The target is a bacterial DUF5615 domain-containing protein: MSVHVLVDMNLTPNWVGYFATHGIDSTHWSTVGDPAAPDTELMEWARINHAAIFTYDLDFGTALALTGAAGPSVIQLRGRDVLPSQAGSTVVKVLQKYAAEIEAGALVVIDETRLRVRILPLGD

The starting binder is a nanobody, numbered sequentially along its chain: EVQLVESGGGLVQAGGSLRLSCVASGITFGDGYIAWYRQPPGNERDWVATIFRGETEYADSVKGRFTVSRDNAKNTLYLQMNSLEPEDTATYYCWDNKNKIWGQGTLVTVSS

Modelled complex:
């Protein structure tokens, strides 16, 4: 997968190490920005760096309003299990399976409790 | 008014222990995402530990020495720091992700 992943403040920085063991480049927001920054700053950083944002329970309407036709893609993890030890294999499989959609611009919703993935192309 | 107030910092010798507290007012921690960060003198703020829905995670540098816990009845987050090293010297901050707020910080100085 060639898309860089920006991990939001609502997910543990340990996701970065987990992704690295699976060949996925990622950065946790706390290492590159103000933890209190608004979502628009994260979105701009991701656009500039050609990254997809990985986040927990981000408001879908807010994500669509912020990403628009220009991106970035947003990967939203929903459910109770937010740690790499719990959700990691599912998240990696989704990132690998839907890499092309994520590169083209998408809202990807991963619902751990229902084992569902929803892909909503941006800009359509 | 929403506030997080850290306490329990101070000067301690290497090998010693401290327990930090973070008391929330104007919000309730509940089972939310709450974390400890620290800022060493002259450096960036680094993640230390997280508690979320009863699950805990730690930075590699503190695993086995630090323990985060939460007392919801007191609306308080704790950080138990054991086997302190000079490299643990920092201002320690509580972070509440839901409200995107920091506490004011509490200084921990570990002398050799």
């Amino acid at each position: 997968m060639s898309v860089h992943v920006l991990v939001d403040m609502n997910l543990t920085p340990n996701w970065v190490g987990y992704f690295a063991t699976h060949g996925i480049d990622s950065t946790h927001w706390s290492t590159v920005g103000d933890p209190a920054a608004p979502d628009t700053e994260l979105m701009e950083w991701a656009r500039i760096n050609h990254a997809a944002i990985f986040t927990y329970d981000l408001d879908f309407g807010t994500a669509l309003a912020l990403t628009g036709a220009a991106g970035p893609s947003v990967i939203q993890l929903r459910g109770r299990d937010v740690l790499p030890s719990q959700a990691g294999s599912t998240v990696v499989k989704v990132l690998q399976k839907y890499a092309a959609e994520i590169e083209a611009g998408a809202l990807v919703v991963i619902d751990e409790t229902r084992l569902r993935v929803r892909i909503l192309p941006l800009g359509d | 008014e929403v506030q997080l107030v850290e306490s329990g910092g101070g000067l301690v010798q290497a090998g010693g222990s401290l327990r930090l507290s973070c008391v929330a007012s104007g919000i309730t921690f509940g089972d939310g995402y709450i974390a400890w960060y620290r800022q060493p003198p002259g450096n960036e703020r680094d993640w230390v530990a997280t508690i979320f829905r009863g699950e805990t995670e730690y930075a590699d540098s503190v695993k086995g020495r630090f323990t985060v816990s939460r007392d919801n009845a007191k609306n308080t987050l704790y950080l138990q720091m054991n086997s302190l090293e000079p490299e643990d010297t920092a201002t320690y901050y509580c972070w509440d992700n839901k409200n995107k707020i920091w506490g004011q910080g509490t200084l921990v100085t570990v002398s050799s």

All structures and changes in binding described here are computed predictions, not measurements.

Binder Glu55, in CDR2, rests against target Leu83. How does a variant with glutamine in place of Glu55 compare with the starting sequence in affinity?

Prediction: It far outperforms the start and becomes the parent sequence. Gln55 hydrogen-bonds to the backbone of target Arg80, and contacts appear elsewhere with target Met9 and Thr12. Unlike glutamate, the amide can donate a hydrogen bond, and losing a negative charge near target Asp81 may also help.

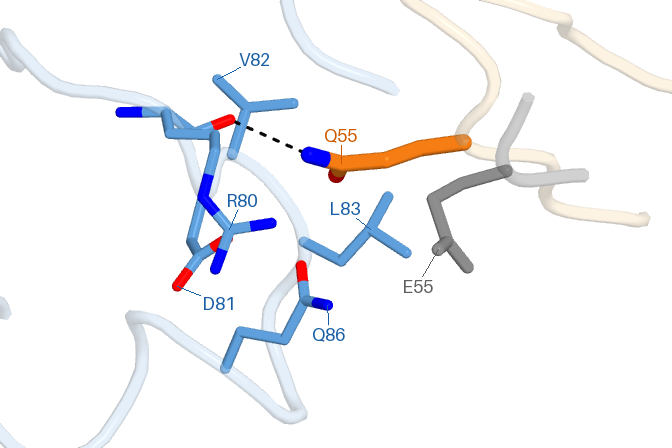
Glutamine in place of Glu55 is shown near target Arg80 and Leu83, with the old side chain gray, the new one orange and target residues blue. Dashes in these pictures mark polar contacts in a single prediction; some don't hold up in repeat predictions, and the text doesn't count them.

Binder Gln55 now bonds to the backbone of target Arg80. Does histidine in place of Gln55 favor or disfavor binding?

Prediction: It strongly disfavors binding. His55 touches target Leu83 and hydrogen-bonds to Gln86, but the Arg80 backbone bond and several contacts with target Thr12 disappear. These losses probably outweigh the gains in this sequence.

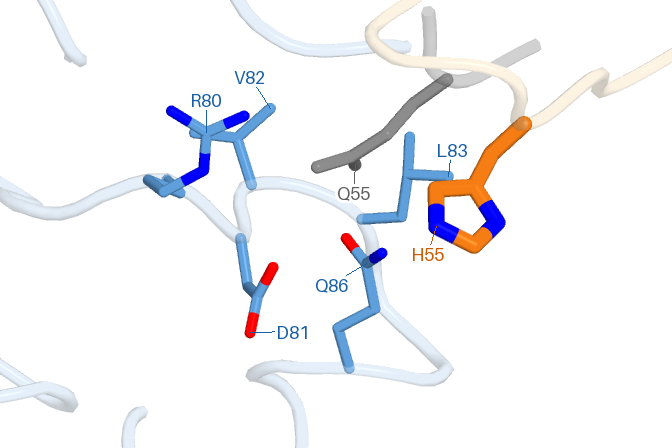
Histidine in place of Gln55 is shown near target Arg80, Leu83 and Gln86.

In CDR3, binder Asn97 lies against target Met9 and Asn10. Does serine in place of Asn97 help, hurt or leave binding unchanged?

Prediction: It hurts. Serine keeps the Asn10 contact but loses Met9, perhaps because it fills less space. A new salt bridge between binder Lys100 and target Asp39 does not compensate.

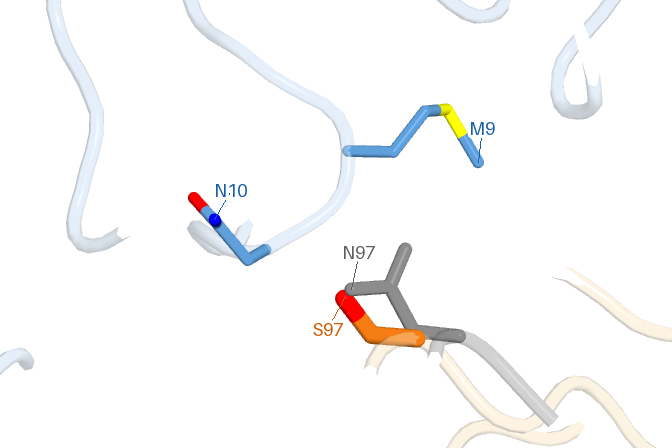
Serine in place of Asn97 is shown beside target Met9 and Asn10.

Binder Arg53, in CDR2, hydrogen-bonds to target Tyr56 and the Gly79 backbone. Is leucine in place of Arg53 affinity-enhancing, affinity-reducing or neutral?

Prediction: Affinity-enhancing, and this variant becomes the parent sequence. Leu53 nestles against target Arg80 and Val82 and bonds to Arg80 through its own backbone, while binder Gln55 gains a bond to target Gln86. A nonpolar side chain plausibly suits this patch better than a second positive charge beside Arg80.

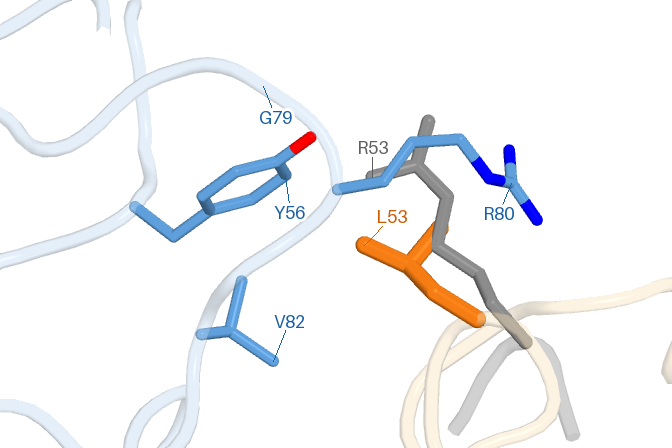
Leucine in place of Arg53 is shown with target Tyr56, Gly79, Arg80 and Val82.

Binder Thr50 touches target Thr12, and binder Glu57 bonds to Thr12 while touching Asn14 and Leu83. Binder Asn97 meets target Met9 and Asn10, and binder Lys100 meets target Ala36. How does a variant with alanine in place of Thr50, valine in place of Glu57, tyrosine in place of Asn97 and arginine in place of Lys100 compare with the parent sequence?

Prediction: It falls far short, and no reliable bound arrangement emerges. Losing the polar group at position 57 may contribute, but the four effects cannot be separated.

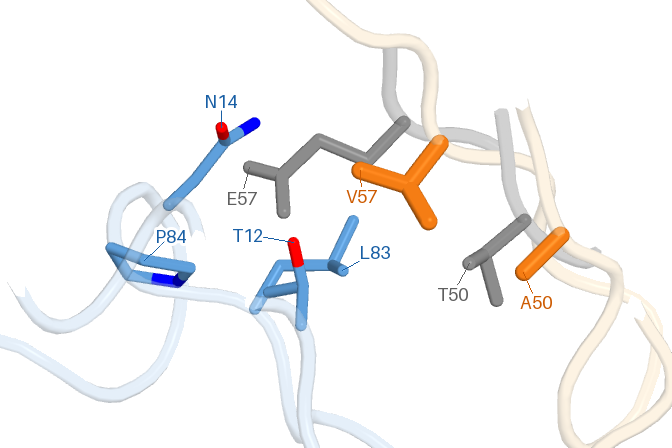
Valine in place of Glu57 and alanine in place of Thr50 are shown near target Thr12, Asn14 and Leu83.

Binder Phe52, in CDR2, sits against target Tyr56 and Val82. Does tyrosine in place of Phe52 favor or disfavor binding?

Prediction: It strongly disfavors binding. Both contacts persist and others form with target Met9, so the contacts do not explain the loss. The added hydroxyl may be hard to accommodate.

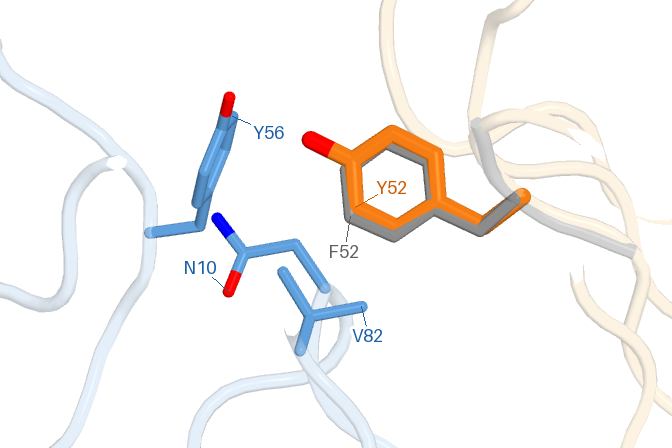
Tyrosine in place of Phe52 is shown with target Asn10, Tyr56 and Val82.

At that same contact with target Tyr56 and Val82, does tryptophan in place of binder Phe52 help, hurt or make no difference?

Prediction: It hurts greatly, and the complex cannot be modelled with confidence. The double ring is probably too large for the site.

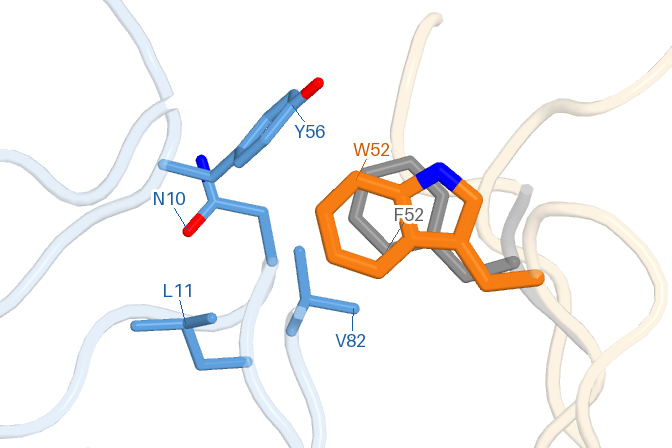
Tryptophan in place of Phe52 is shown with target Asn10, Leu11, Tyr56 and Val82.

Binder Asn97 contacts target Met9 and Asn10. Is tyrosine in place of Asn97, on its own, affinity-enhancing, affinity-reducing or neutral?

Prediction: Strongly affinity-reducing. Tyr97 keeps both contacts and adds hydrogen bonds to target Asn10 and Asp57, but binder Tyr33 loses target Thr12 and binder Trp95 loses target Ala36. The bulky ring may disturb the surrounding fit.

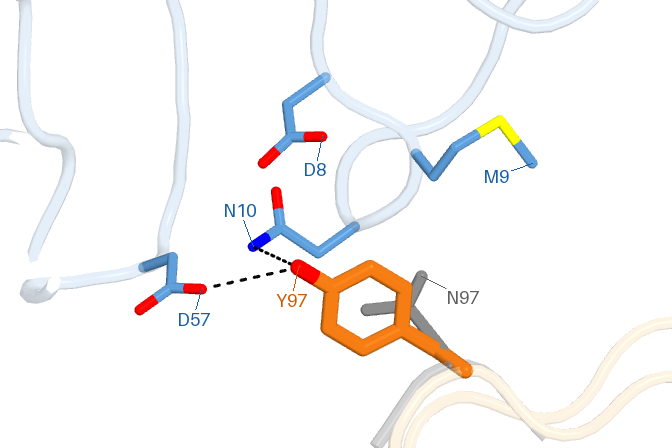
Tyrosine in place of Asn97 is shown near target Met9, Asn10 and Asp57.

Binder Phe52 leans on target Tyr56 and Val82. How does a variant with histidine in place of Phe52 compare with the parent sequence?

Prediction: It matches the parent sequence closely and is not carried forward. His52 keeps both contacts, suggesting that a smaller, more polar ring is acceptable.

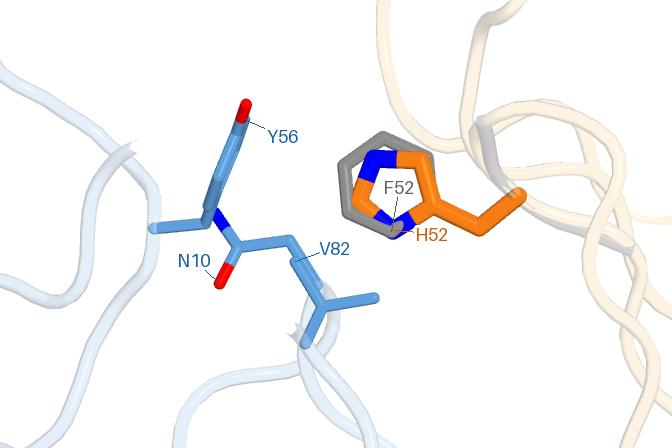
Histidine in place of Phe52 is shown with target Asn10, Tyr56 and Val82.

Binder Tyr33, in CDR1, touches target Asn10, Leu11 and Thr12. Binder Gln55 bonds to target Arg80 and Gln86, binder Glu57 bonds to target Thr12 and touches Asn14, and both meet target Leu83. Binder Asn99, in CDR3, has no lasting contact. Together, do leucine in place of Tyr33, histidine in place of Gln55, aspartate in place of Glu57 and histidine in place of Asn99 favor or disfavor binding?

Prediction: They favor binding, and all four enter the parent sequence. Asp57 hydrogen-bonds to both target Thr12 and Asn14, Leu33 touches only Asn10, and His99 finds no steady partner. His55 keeps glutamine's contacts, including the Arg80 backbone bond it lacks when introduced alone, so its effect seems to depend on its neighbors. No single substitution can take the credit.

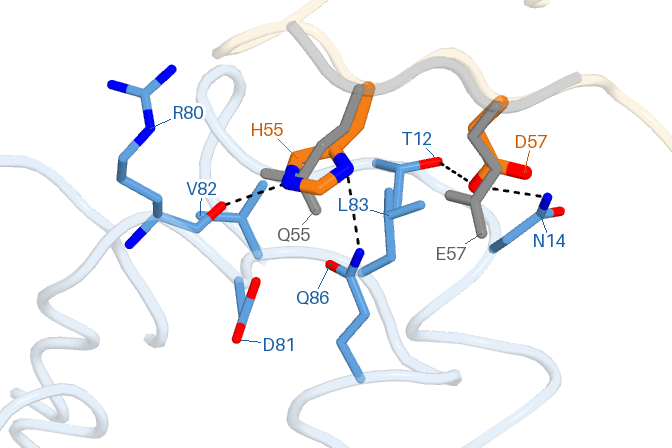
Aspartate in place of Glu57 and histidine in place of Gln55 are shown with target Thr12, Asn14, Arg80 and Gln86.

Binder Leu53 contacts target Tyr56 and Arg80, the backbone of binder Tyr58 bonds to target Asn14, and binder Asn97 and Lys100 touch target Met9 and Ala36, respectively. Does combining isoleucine in place of Leu53, asparagine in place of Tyr58, valine in place of Asn97 and tryptophan in place of Lys100 help, hurt or do neither?

Prediction: It hurts greatly. With no dependable model of the complex, the cause cannot be traced to any one substitution.

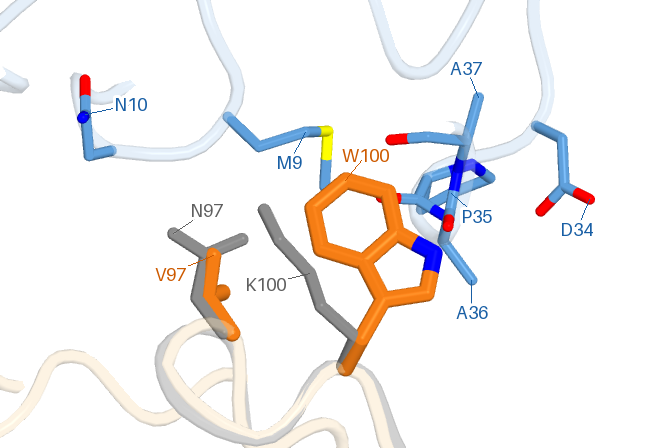
Tryptophan in place of Lys100 and valine in place of Asn97 are laid onto the parent's pose near target Met9, Asn10, Pro35 and Ala36.

Binder Leu53 touches target Tyr56 and Arg80, and its backbone bonds to Arg80. Is isoleucine in place of Leu53 alone affinity-enhancing, affinity-reducing or neutral?

Prediction: Affinity-reducing. Ile53 preserves the Arg80 interactions but touches target Val82 instead of Tyr56. Branching closer to the backbone may fit this surface less well.

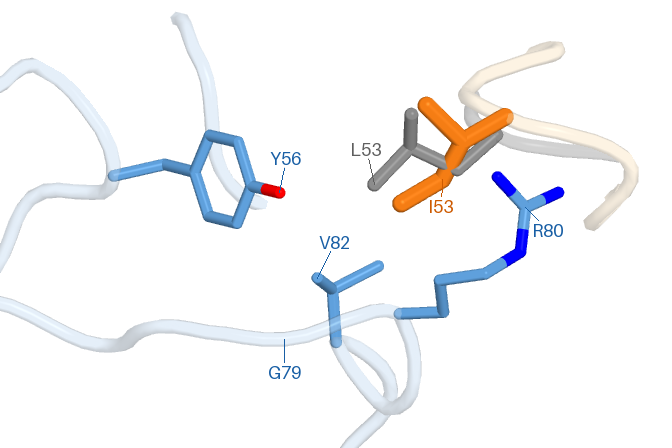
Isoleucine in place of Leu53 is shown with target Tyr56, Arg80 and Val82.

Binder His55 bonds to target Gln86 and the Arg80 backbone and touches Leu83. How does a variant with lysine in place of His55 compare with the parent sequence?

Prediction: It performs about equally and is not kept. Lys55 retains those interactions, adding a salt bridge to target Asp81 and packing against Val82 and Gln86. The cost of ordering and desolvating a flexible, charged chain may cancel the benefit.

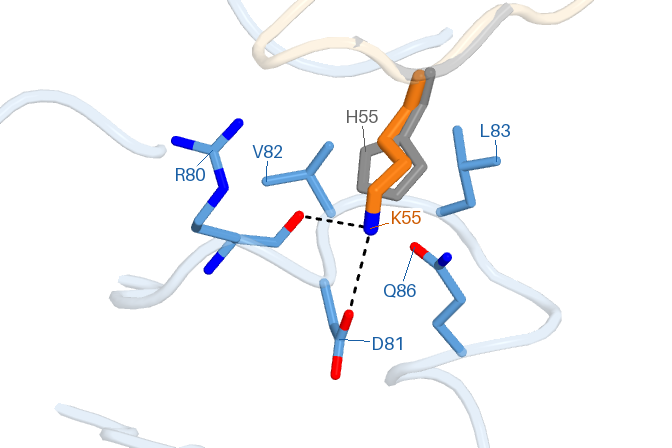
Lysine in place of His55 is shown near target Arg80, Asp81 and Gln86.

Binder Tyr58, in CDR2, hydrogen-bonds through its backbone to target Asn14. Does leucine in place of Tyr58 favor or disfavor binding?

Prediction: It does neither, and the parent sequence stands. The bond survives, presumably because it needs no particular side chain.

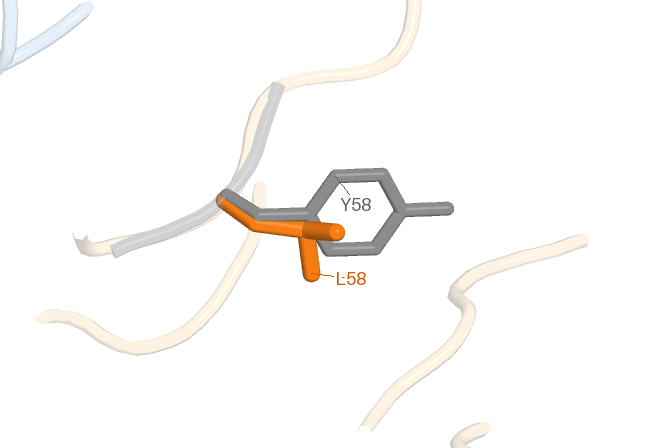
Leucine in place of Tyr58 is shown, with no target residue close enough to be drawn.

Binder Asp57, in CDR2, bonds to target Thr12 and Asn14 and touches Leu83. Does tyrosine in place of Asp57 help, hurt or leave binding unchanged?

Prediction: It hurts greatly, leaving the binder's placement uncertain. A large ring probably cannot reproduce the carboxylate's hydrogen bonds in this space.

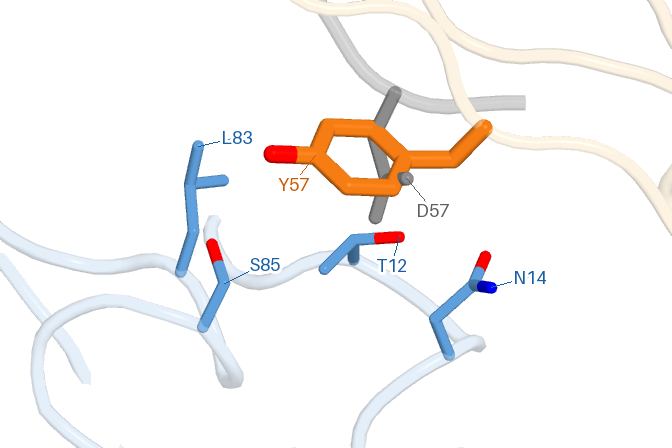
Tyrosine in place of Asp57 is shown near target Thr12, Asn14 and Leu83.

Binder Asn97 now touches only target Met9. Is aspartate in place of Asn97 affinity-enhancing, affinity-reducing or neutral?

Prediction: Neutral, and asparagine stays. Asp97 contacts target Met9 and Asn10. The two side chains are nearly identical in shape, which suggests that size matters more than charge here.

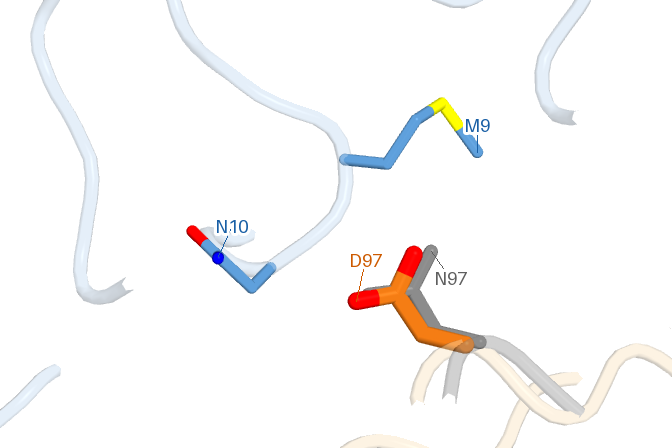
Aspartate in place of Asn97 is shown beside target Met9 and Asn10.

Binder Lys100, in CDR3, rests on target Ala36. How does a variant with leucine in place of Lys100 compare with the parent sequence?

Prediction: It falls far short. Leu100 still touches Ala36, so the contacts offer no explanation. Lysine's charge may complement nearby acidic target residues such as Asp39.

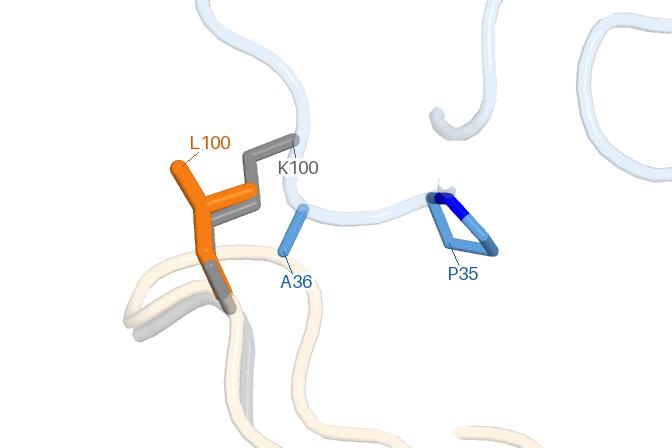
Leucine in place of Lys100 is shown beside target Pro35 and Ala36.

Binder Ile34, in CDR1, has no stable target contact. Binder Leu53 meets target Tyr56 and Arg80, binder Asp57 bonds to target Thr12 and Asn14, and binder Asn97 touches target Met9. Together, do threonine in place of Ile34, lysine in place of Leu53, tryptophan in place of Asp57 and aspartate in place of Asn97 favor or disfavor binding?

Prediction: They strongly disfavor binding, and no trustworthy complex emerges. Tryptophan is a plausible cause, given the result for tyrosine at position 57, but its effect is not isolated.

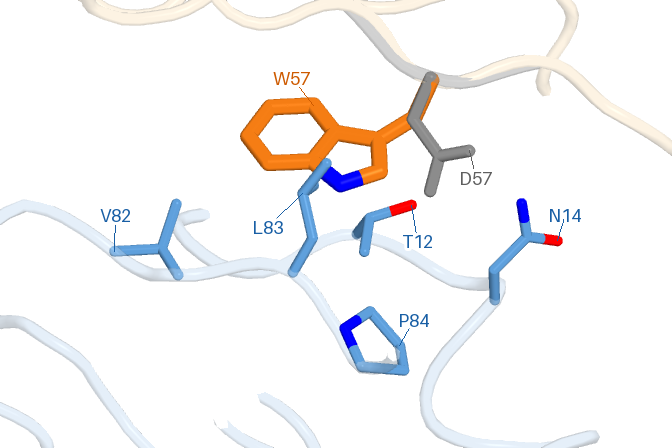
Tryptophan in place of Asp57 is laid onto the parent's pose near target Thr12, Asn14 and Leu83.

Binder Phe52 still contacts target Tyr56 and Val82. Does leucine in place of Phe52 help, hurt or do neither?

Prediction: Neither, and phenylalanine stays. Leu52 keeps only Val82. Binder Leu53 loses its bond to target Arg80 but gains Val82, and binder Leu33 gains target Leu11, so the changes may balance out.

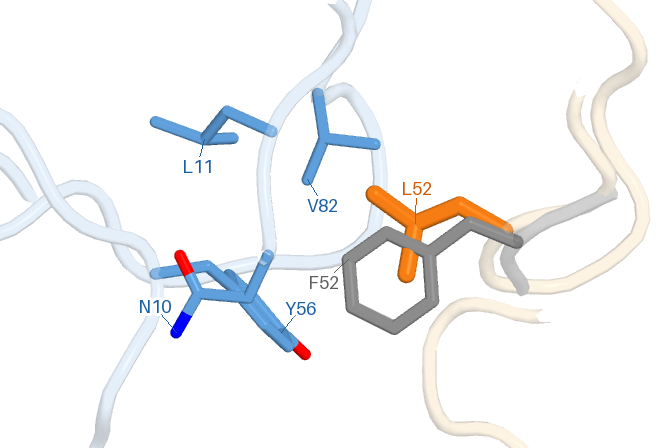
Leucine in place of Phe52 is shown with target Asn10, Leu11, Tyr56 and Val82.

The best design overall has leucine in place of both Tyr33 and Arg53, histidine in place of both Glu55 and Asn99, and aspartate in place of Glu57. It is predicted to bind far better than the start, through a confidently modelled interface.

Its sequence is: EVQLVESGGGLVQAGGSLRLSCVASGITFGDGLIAWYRQPPGNERDWVATIFLGHTDYADSVKGRFTVSRDNAKNTLYLQMNSLEPEDTATYYCWDNKHKIWGQGTLVTVSS

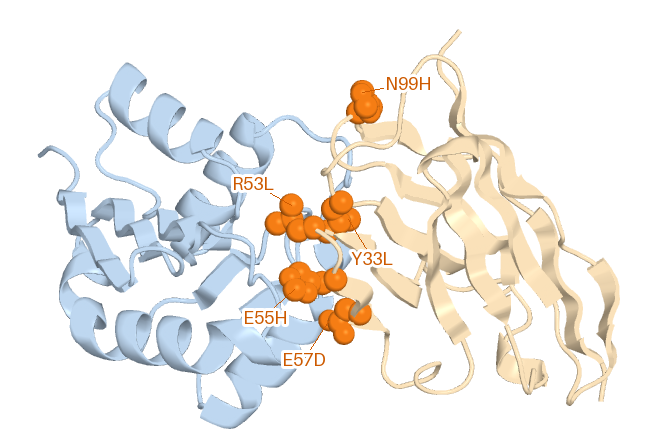
The final complex is shown with the target pale blue, the binder pale orange and the side chains that differ from the start as orange spheres.

Against this target, the predictions favor a CDR2 that combines compact packing with hydrogen bonds. Binder position 52 accepts phenylalanine, histidine or leucine against target Val82, and position 53 prefers leucine to arginine or isoleucine. Position 55 does best with a donor that reaches the target's Arg80 backbone: glutamine or, in suitable surroundings, histidine or lysine. Position 57 suits a carboxylate facing target Thr12 and Asn14, while position 58 acts through its backbone and tolerates leucine.

In CDR3, the predictions favor asparagine or aspartate at 97, beside target Met9, and lysine at 100. Binder Trp47 covers target Pro13 and Asn14, and binder Trp95 and Trp102 meet target Pro35, though no variant tests these tryptophans. The predictions argue against tyrosine or tryptophan at 52, a large ring at 57, serine or tyrosine at 97, and leucine at 100. Side chains that fit tend to fare better in these models than those that merely add contacts.